# Nanobody variants against a Maribacter GIY-YIG domain-containing protein

Target, a GIY-YIG domain-containing protein from Maribacter: MKIFHLNINDSLLQSVKEISNPWACYVLYQNTPISRLGGIDSKGILYIGKADNLYNRVASLQKSVLKNCNNNYKVKIGGHQSLSKKVFRIQRFLDVSNMTIKIVVLPTYESILYTESYLLEDYVNQFGELPPLNGQYGNYEFNDAKQYLETHKIKLEI

Starting nanobody, numbered sequentially along the chain: EVQLLESGGGLVQPGGSLRLSCAASGRTFSEYALAWFRQAPGKERELVSEISSDGTTYYADSVKGRFTISRDNSKNTLYLQMNSLKPEDTAVYYCNALREVDRKVLRYWGQGTLVTVSS

In silico complex, binder last:
Amino acid sequence: MKIFHLNINDSLLQSVKEISNPWACYVLYQNTPISRLGGIDSKGILYIGKADNLYNRVASLQKSVLKNCNNNYKVKIGGHQSLSKKVFRIQRFLDVSNMTIKIVVLPTYESILYTESYLLEDYVNQFGELPPLNGQYGNYEFNDAKQYLETHKIKLEI
Amino acid sequence: EVQLLESGGGLVQPGGSLRLSCAASGRTFSEYALAWFRQAPGKERELVSEISSDGTTYYADSVKGRFTISRDNSKNTLYLQMNSLKPEDTAVYYCNALREVDRKVLRYWGQGTLVTVSS
């Protein structure tokens, strides 16, 4: 299982260009604590997502974040419309200079659905709400997603 | 609504070959990830192989090199070529179609076809 740890300002496309598998999940961090309903998220997780085409997704993700941080005009759609709008709305609370992304390459389309659901539901179980830039819960219940990851030996270091 | 129907199962000797087919009705499956699962007696259903809408394939380690998944979108049909069959491949084989649209998961299962590998 291939894992990438990158700064959001890095050349993300260059870092993943040799990956033949299109499937991944990713976590965007600000790396400073975030207060949540259920406590302090010491890792500062901003967003959890999945990619059904890794190469296209890292491009749209990077553009959506970078074009909208420190932007005092109007939202700039970077290819991920919902993320672009959310980053624009809360940009005054974000520090793009510290943002990193963890990308976990996964073997199948099914695995990204379950893995994203696990990450989202695990976050909600810990903190009582979604990460600040997420707008929707996962498609699978926590225990189903957890069992899937265990059965398929998918280990996440989030 | 989508219906999936498997065929091609049967009794075969160890070392033999079978080709499973899964026909879909009701909709074209060009945008679905398609998969074969199997369930042996007393065991949980397990993923055997998957082929995504763009043709990317996955194989479980236990079947890699012996099984080949393919799809023919013009016929709405999924195939599994099973070679070098072993007694441990004995199971009911299920066809599966999976897609997420607007955060809603669409998943369909077939009824299964029995494969028995024995002398």

Every structure and every effect on binding described here was computed rather than measured.

1. The S52R and L98Y variant's predicted grip on the target was looser than the starting design's. Neither nanobody could be placed on the target with confidence, so no contacts explained the result of these swaps in CDR2 and CDR3.

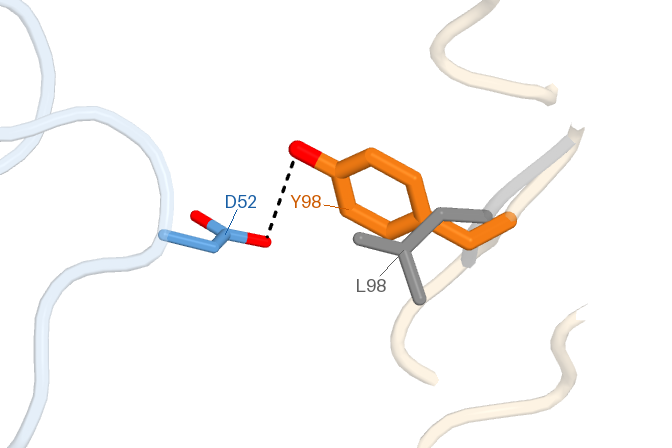
Close-up of L98Y near target D52, with the old binder laid onto the new pose, the old side chain gray, the new one orange and the target blue. In every panel, a dashed line is a polar contact in that particular model; some don't hold up in repeat predictions, and the text doesn't count them.

2. With E50S in CDR2, predicted binding deteriorated relative to the running best, still the starting design. The swap traded a negative charge for a short hydroxyl side chain, but the binding position remained too uncertain to show what was lost.

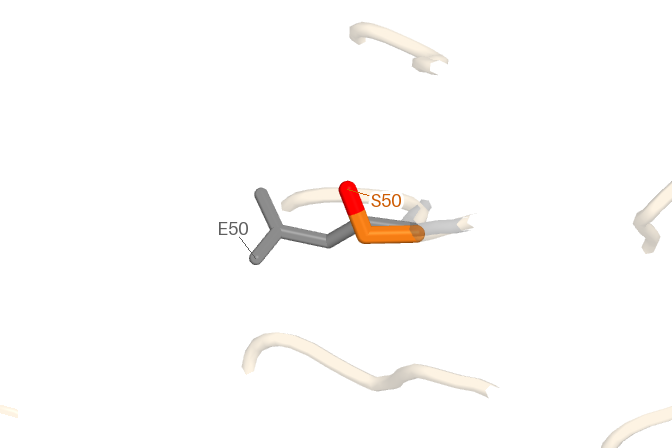
Close-up of E50S, with no target residue near enough to be drawn.

3. R99G in CDR3 seemed to hurt predicted binding. Glycine can make a loop more flexible, although without a reliable pose this was only a possible cause.

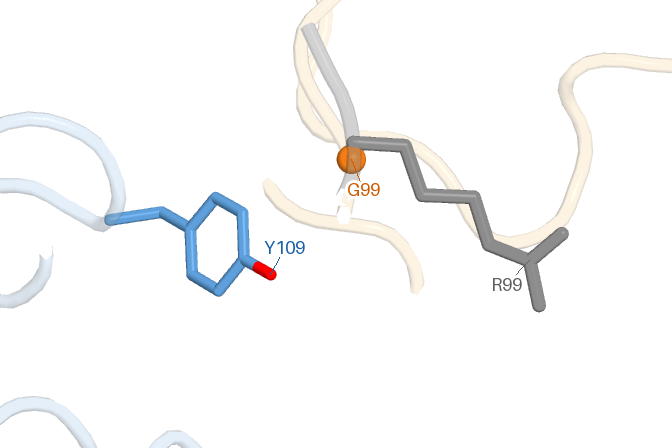
Close-up of R99G with target Y109.

4. When E50D and R107K were introduced into the running best, modelled binding was weakened. Both swaps preserved charge, which suggested that length or shape mattered at one or both sites. Again there were no trustworthy contacts to inspect.

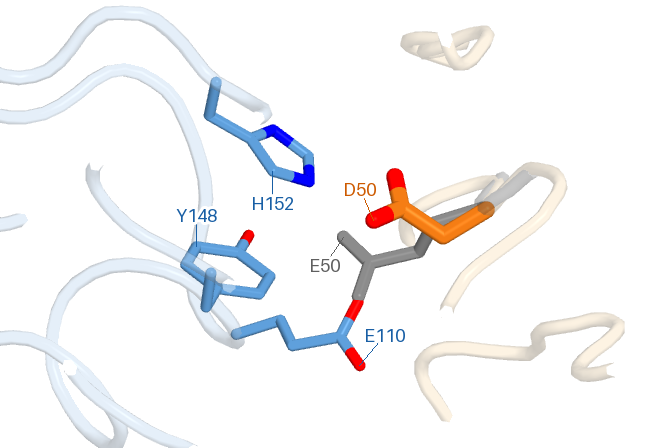
Close-up of E50D with target E110, Y148 and H152.

5. The prediction for Y58R with R99G placed the variant below the running best. Its pose was uncertain, and since R99G had already done poorly alone, the effect of replacing the CDR2 tyrosine stayed unknown.

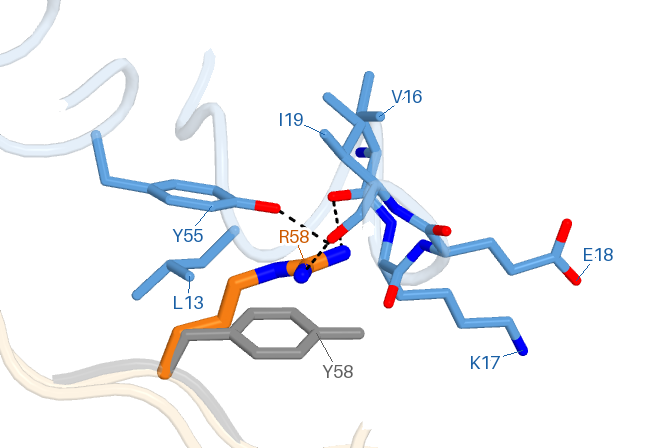
Close-up of Y58R with target L13, V16 to I19 and Y55.

6. The R99L variant's predicted grip was tighter than before, and it became the running best. A credible pose emerged, in which binder L99 only grazed target Y109. So light a contact hardly explained the gain. Glycine had also removed the positive charge without helping, so leucine may have supported a more suitable CDR3 shape.

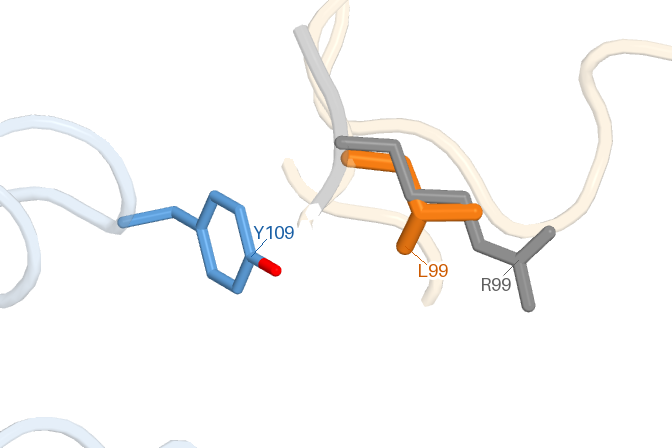
Close-up of R99L with target Y109.

7. With S52G and T56W in CDR2, predicted binding improved, and both swaps were carried forward. Binder S52 and T56 had each rested against target W23. In the shifted pose, G52 only brushed that residue, while W56 lay along the target loop of S20, N21, P22 and W23. The broad indole ring plausibly covered surface that threonine could not reach, though neither swap was tested alone.

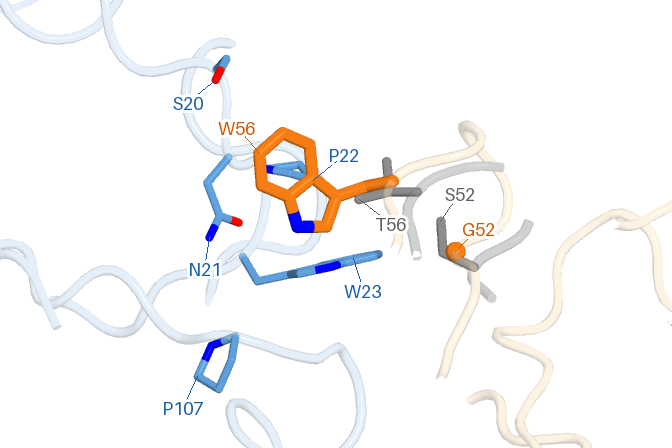
Close-up of T56W and S52G with target S20 to W23 and P107.

8. G52I with D54R seemed to hurt predicted binding badly. The pose moved, and binder I52 pressed on target W23, which glycine had only brushed. Binder D54 had skimmed target P22 and W23, whereas R54 hydrogen-bonded to the backbone of target D52. Despite these new contacts, the added bulk or reversed charge may have displaced CDR2 from a better fit.

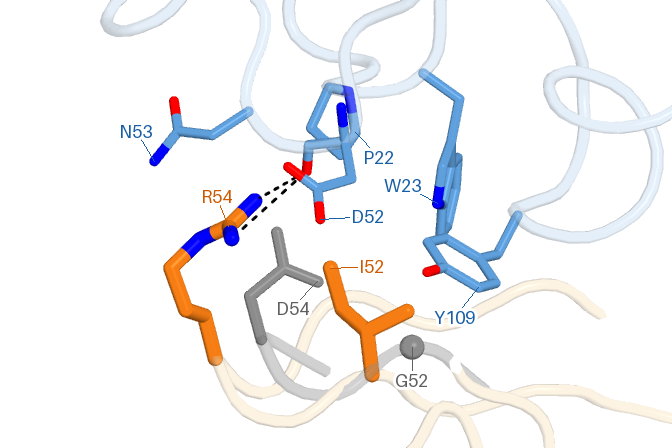
Close-up of D54R and G52I with target P22, W23, D52, N53 and Y109.

9. When R103F was introduced into CDR3, modelled binding was greatly weakened. Binder R103 had formed a salt bridge with target E116, a hydrogen bond to Q136 and a backbone hydrogen bond to N139, despite lying near the positive K50. With phenylalanine, no reliable pose remained. This polar patch probably needed the charge or hydrogen-bond donors that a phenyl ring lacks.

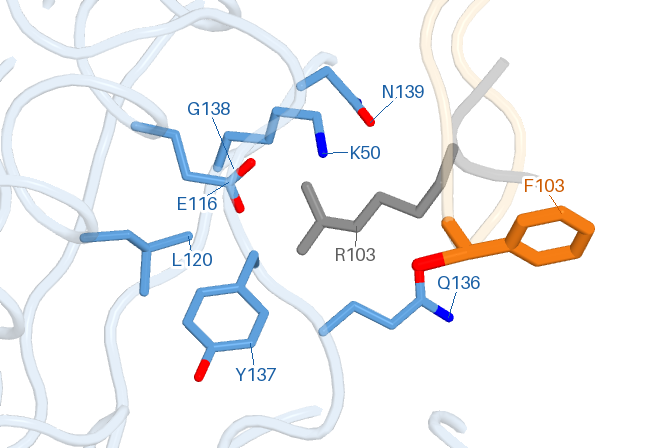
Close-up of R103F with target residues including K50, E116, Q136 and N139.

10. The prediction for E50I with V105I placed the variant far below the running best. Binder E50 had sat against target T108 and Y109 and hydrogen-bonded to the Y109 backbone, while binder V105 had leaned on target N139 and Y140. The variant's placement was uncertain. Isoleucine's side chain cannot make that hydrogen bond, which made E50I the likelier cause, but the swaps were not separated.

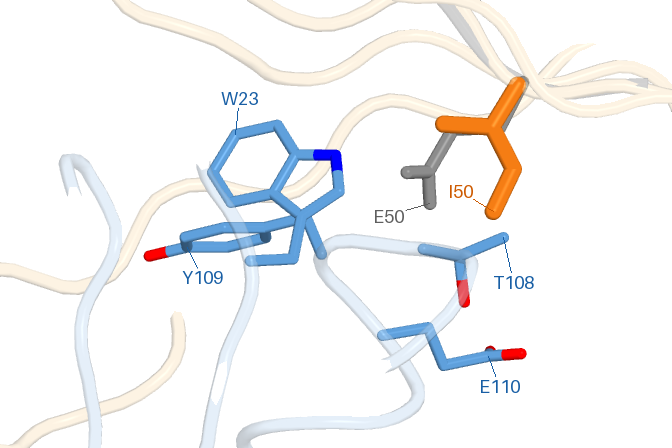
Close-up of E50I with target W23, T108, Y109 and E110.

11. The L99E and V105L variant's predicted grip was far looser than before. Binder L99 had lightly touched target Y109, and V105 had rested on target N139 and Y140; afterwards there was no dependable pose. A new negative charge beside binder E100 could have disturbed CDR3, or the longer leucine could have fitted poorly at 105.

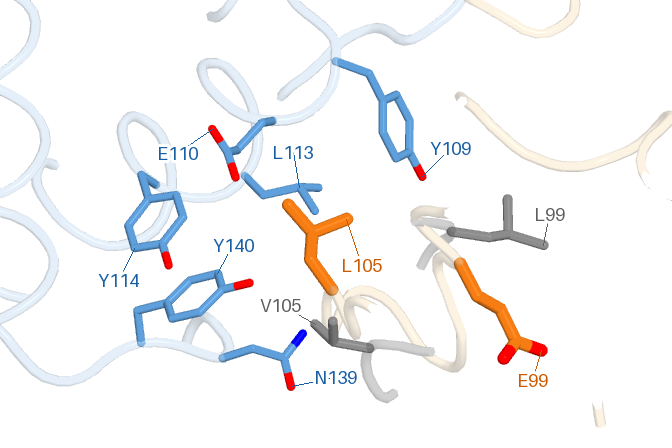
Close-up of V105L and L99E with target Y109, E110, L113, Y114, N139 and Y140.

12. With A33V and K104N, predicted binding deteriorated sharply, and the pose became uncertain. Binder A33 in CDR1 had sat directly against target Y109, whereas K104 in CDR3 had only just reached target N139. Crowding of the tyrosine by the branched valine was a reasonable inference, although losing the lysine may also have mattered.

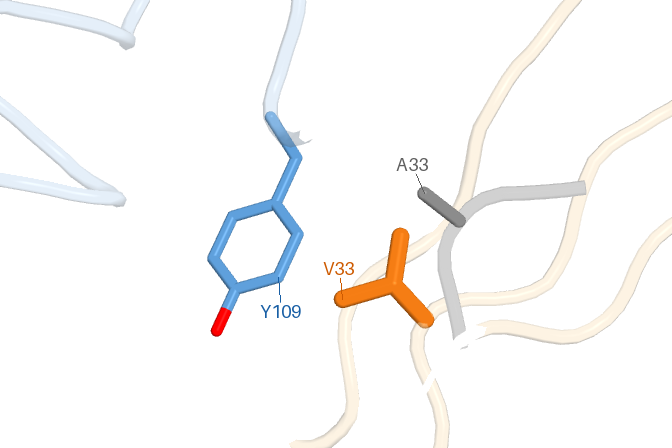
Close-up of A33V with target Y109.

13. W56N with E100N seemed to do severe harm to predicted binding, and left no convincing pose. Binder W56 had covered the target's S20 to W23 loop. Binder E100 had made a salt bridge with target K50, a hydrogen bond to N139 and a backbone hydrogen bond to Y109, while lying against L113. The variant gave up both a large ring and a paired charge, and either loss could have been responsible.

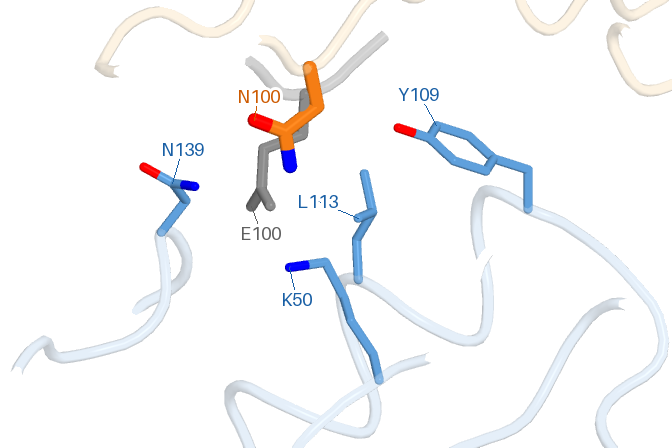
Close-up of E100N with target K50, Y109, L113 and N139, the variant laid onto the earlier design's pose.

14. When D54S and E100N were introduced, modelled binding was greatly weakened, and the nanobody could not be placed reliably even with W56 intact. Binder D54 had made only glancing contact with target P22 and W23. Suspicion therefore fell on E100N, since the shorter, neutral asparagine could not keep the salt bridge to target K50.

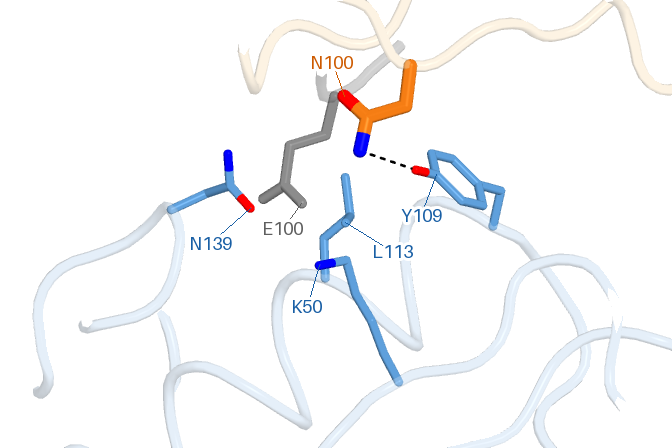
Close-up of E100N with target K50, Y109, L113 and N139.

15. The prediction for L99Y with E100L placed the variant far below the running best. The nanobody shifted: Y99 found no consistent partner, and L100 lay against target I19, P22, L54 and Y55 instead of glutamate's partners around K50. Binder A33 and L98 now met target L13, and binder E50 hydrogen-bonded to its backbone. These largely hydrophobic contacts apparently did not make up for the lost polar network.

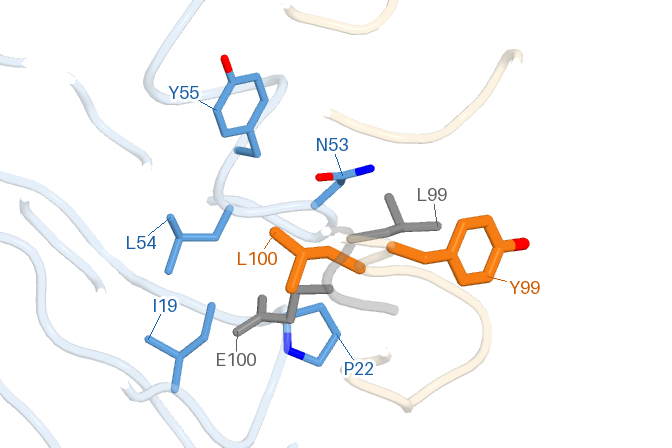
Close-up of E100L and L99Y with target I19, P22, N53, L54 and Y55.

16. The D54S and D102S variant's predicted grip was tighter than before, and it became the running best. The pose shifted, with binder S54 grazing target P22 but no longer W23, and position 102 had no stable target contact before or after. The contacts did not explain the gain, though shedding negative charge may have helped. The result also pointed further to E100N as the trouble in variant 14.

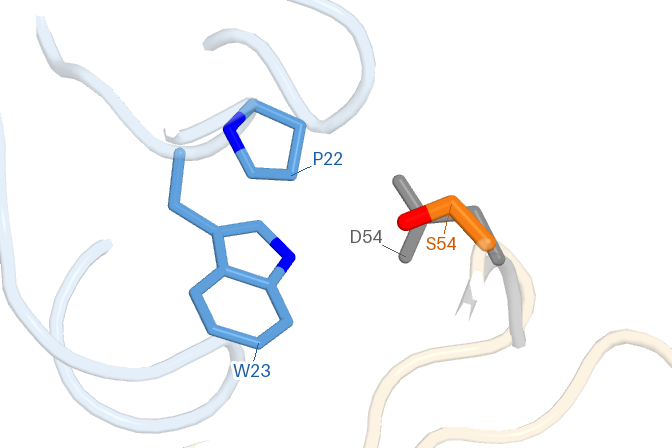
Close-up of D54S with target P22 and W23.

17. With L98T and V105I, predicted binding deteriorated relative to the running best. Binder L98 had spanned Y109, E110 and L113 on a target helix, but the smaller, more polar threonine reached only Y109. Binder I105 kept valine's contact with target N139 and added Y140, to which binder R107 also gained a hydrogen bond. The lost helix coverage may have outweighed those additions.

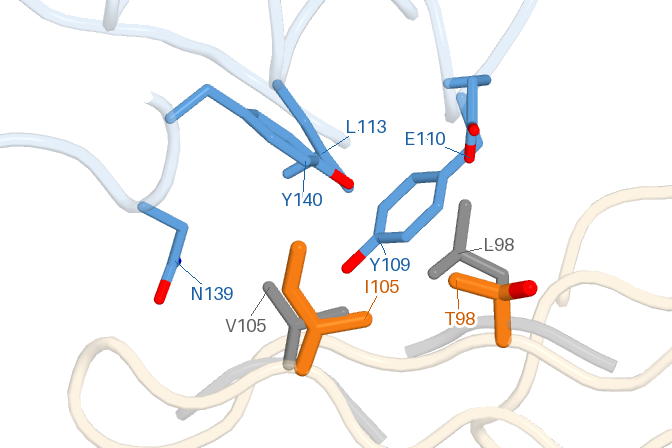
Close-up of L98T and V105I with target Y109, E110, L113, N139 and Y140.

The overall best was variant 16, carrying S52G, D54S, T56W, R99L and D102S. It was predicted to bind far better than the starting design, and its interface was modelled with moderate confidence.

Final sequence: EVQLLESGGGLVQPGGSLRLSCAASGRTFSEYALAWFRQAPGKERELVSEIGSSGWTYYADSVKGRFTISRDNSKNTLYLQMNSLKPEDTAVYYCNALLEVSRKVLRYWGQGTLVTVSS

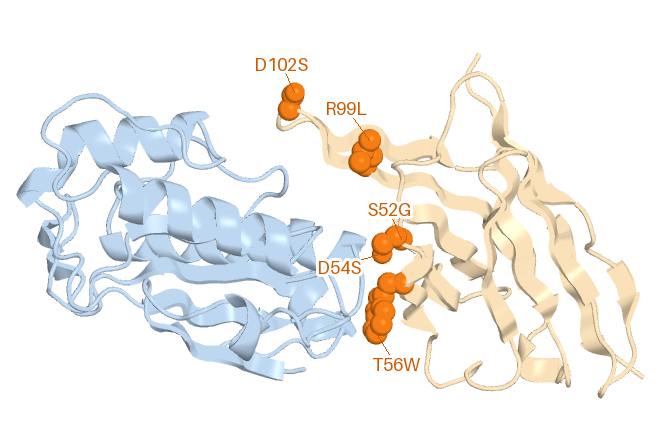
The whole final complex, with the target pale blue, the binder pale orange and the side chains that differ from the start as orange spheres.

The predictions favored a binder that enclosed target Y109 and its neighbors. That meant a small alanine at 33, a glutamate at 50 to hydrogen-bond with the target backbone, a tyrosine at 58 against target P107 and T108, and a leucine at 98 across the helix. Beside this core, they favored a large aromatic at 56, paired with glycine at 52, over the target's S20 to W23 loop.

The target's polar patch was best matched by long, charged CDR3 side chains. In the final model, binder E100 paired with target K50 despite the nearby negative E116, binder R103 hydrogen-bonded to target Q136, and binder R107 formed a salt bridge with target E110. Binder V105 rested on target N139. Leucine at 99 and the pair of serines at 54 and 102 were preferred while making little or no contact.

The predictions argued against serine at 50, glycine at 99 and phenylalanine at 103. On the weaker evidence of paired swaps, they also discouraged removing the charge at 100, shrinking 56 or 98, and adding bulk at 33, 52 or 105.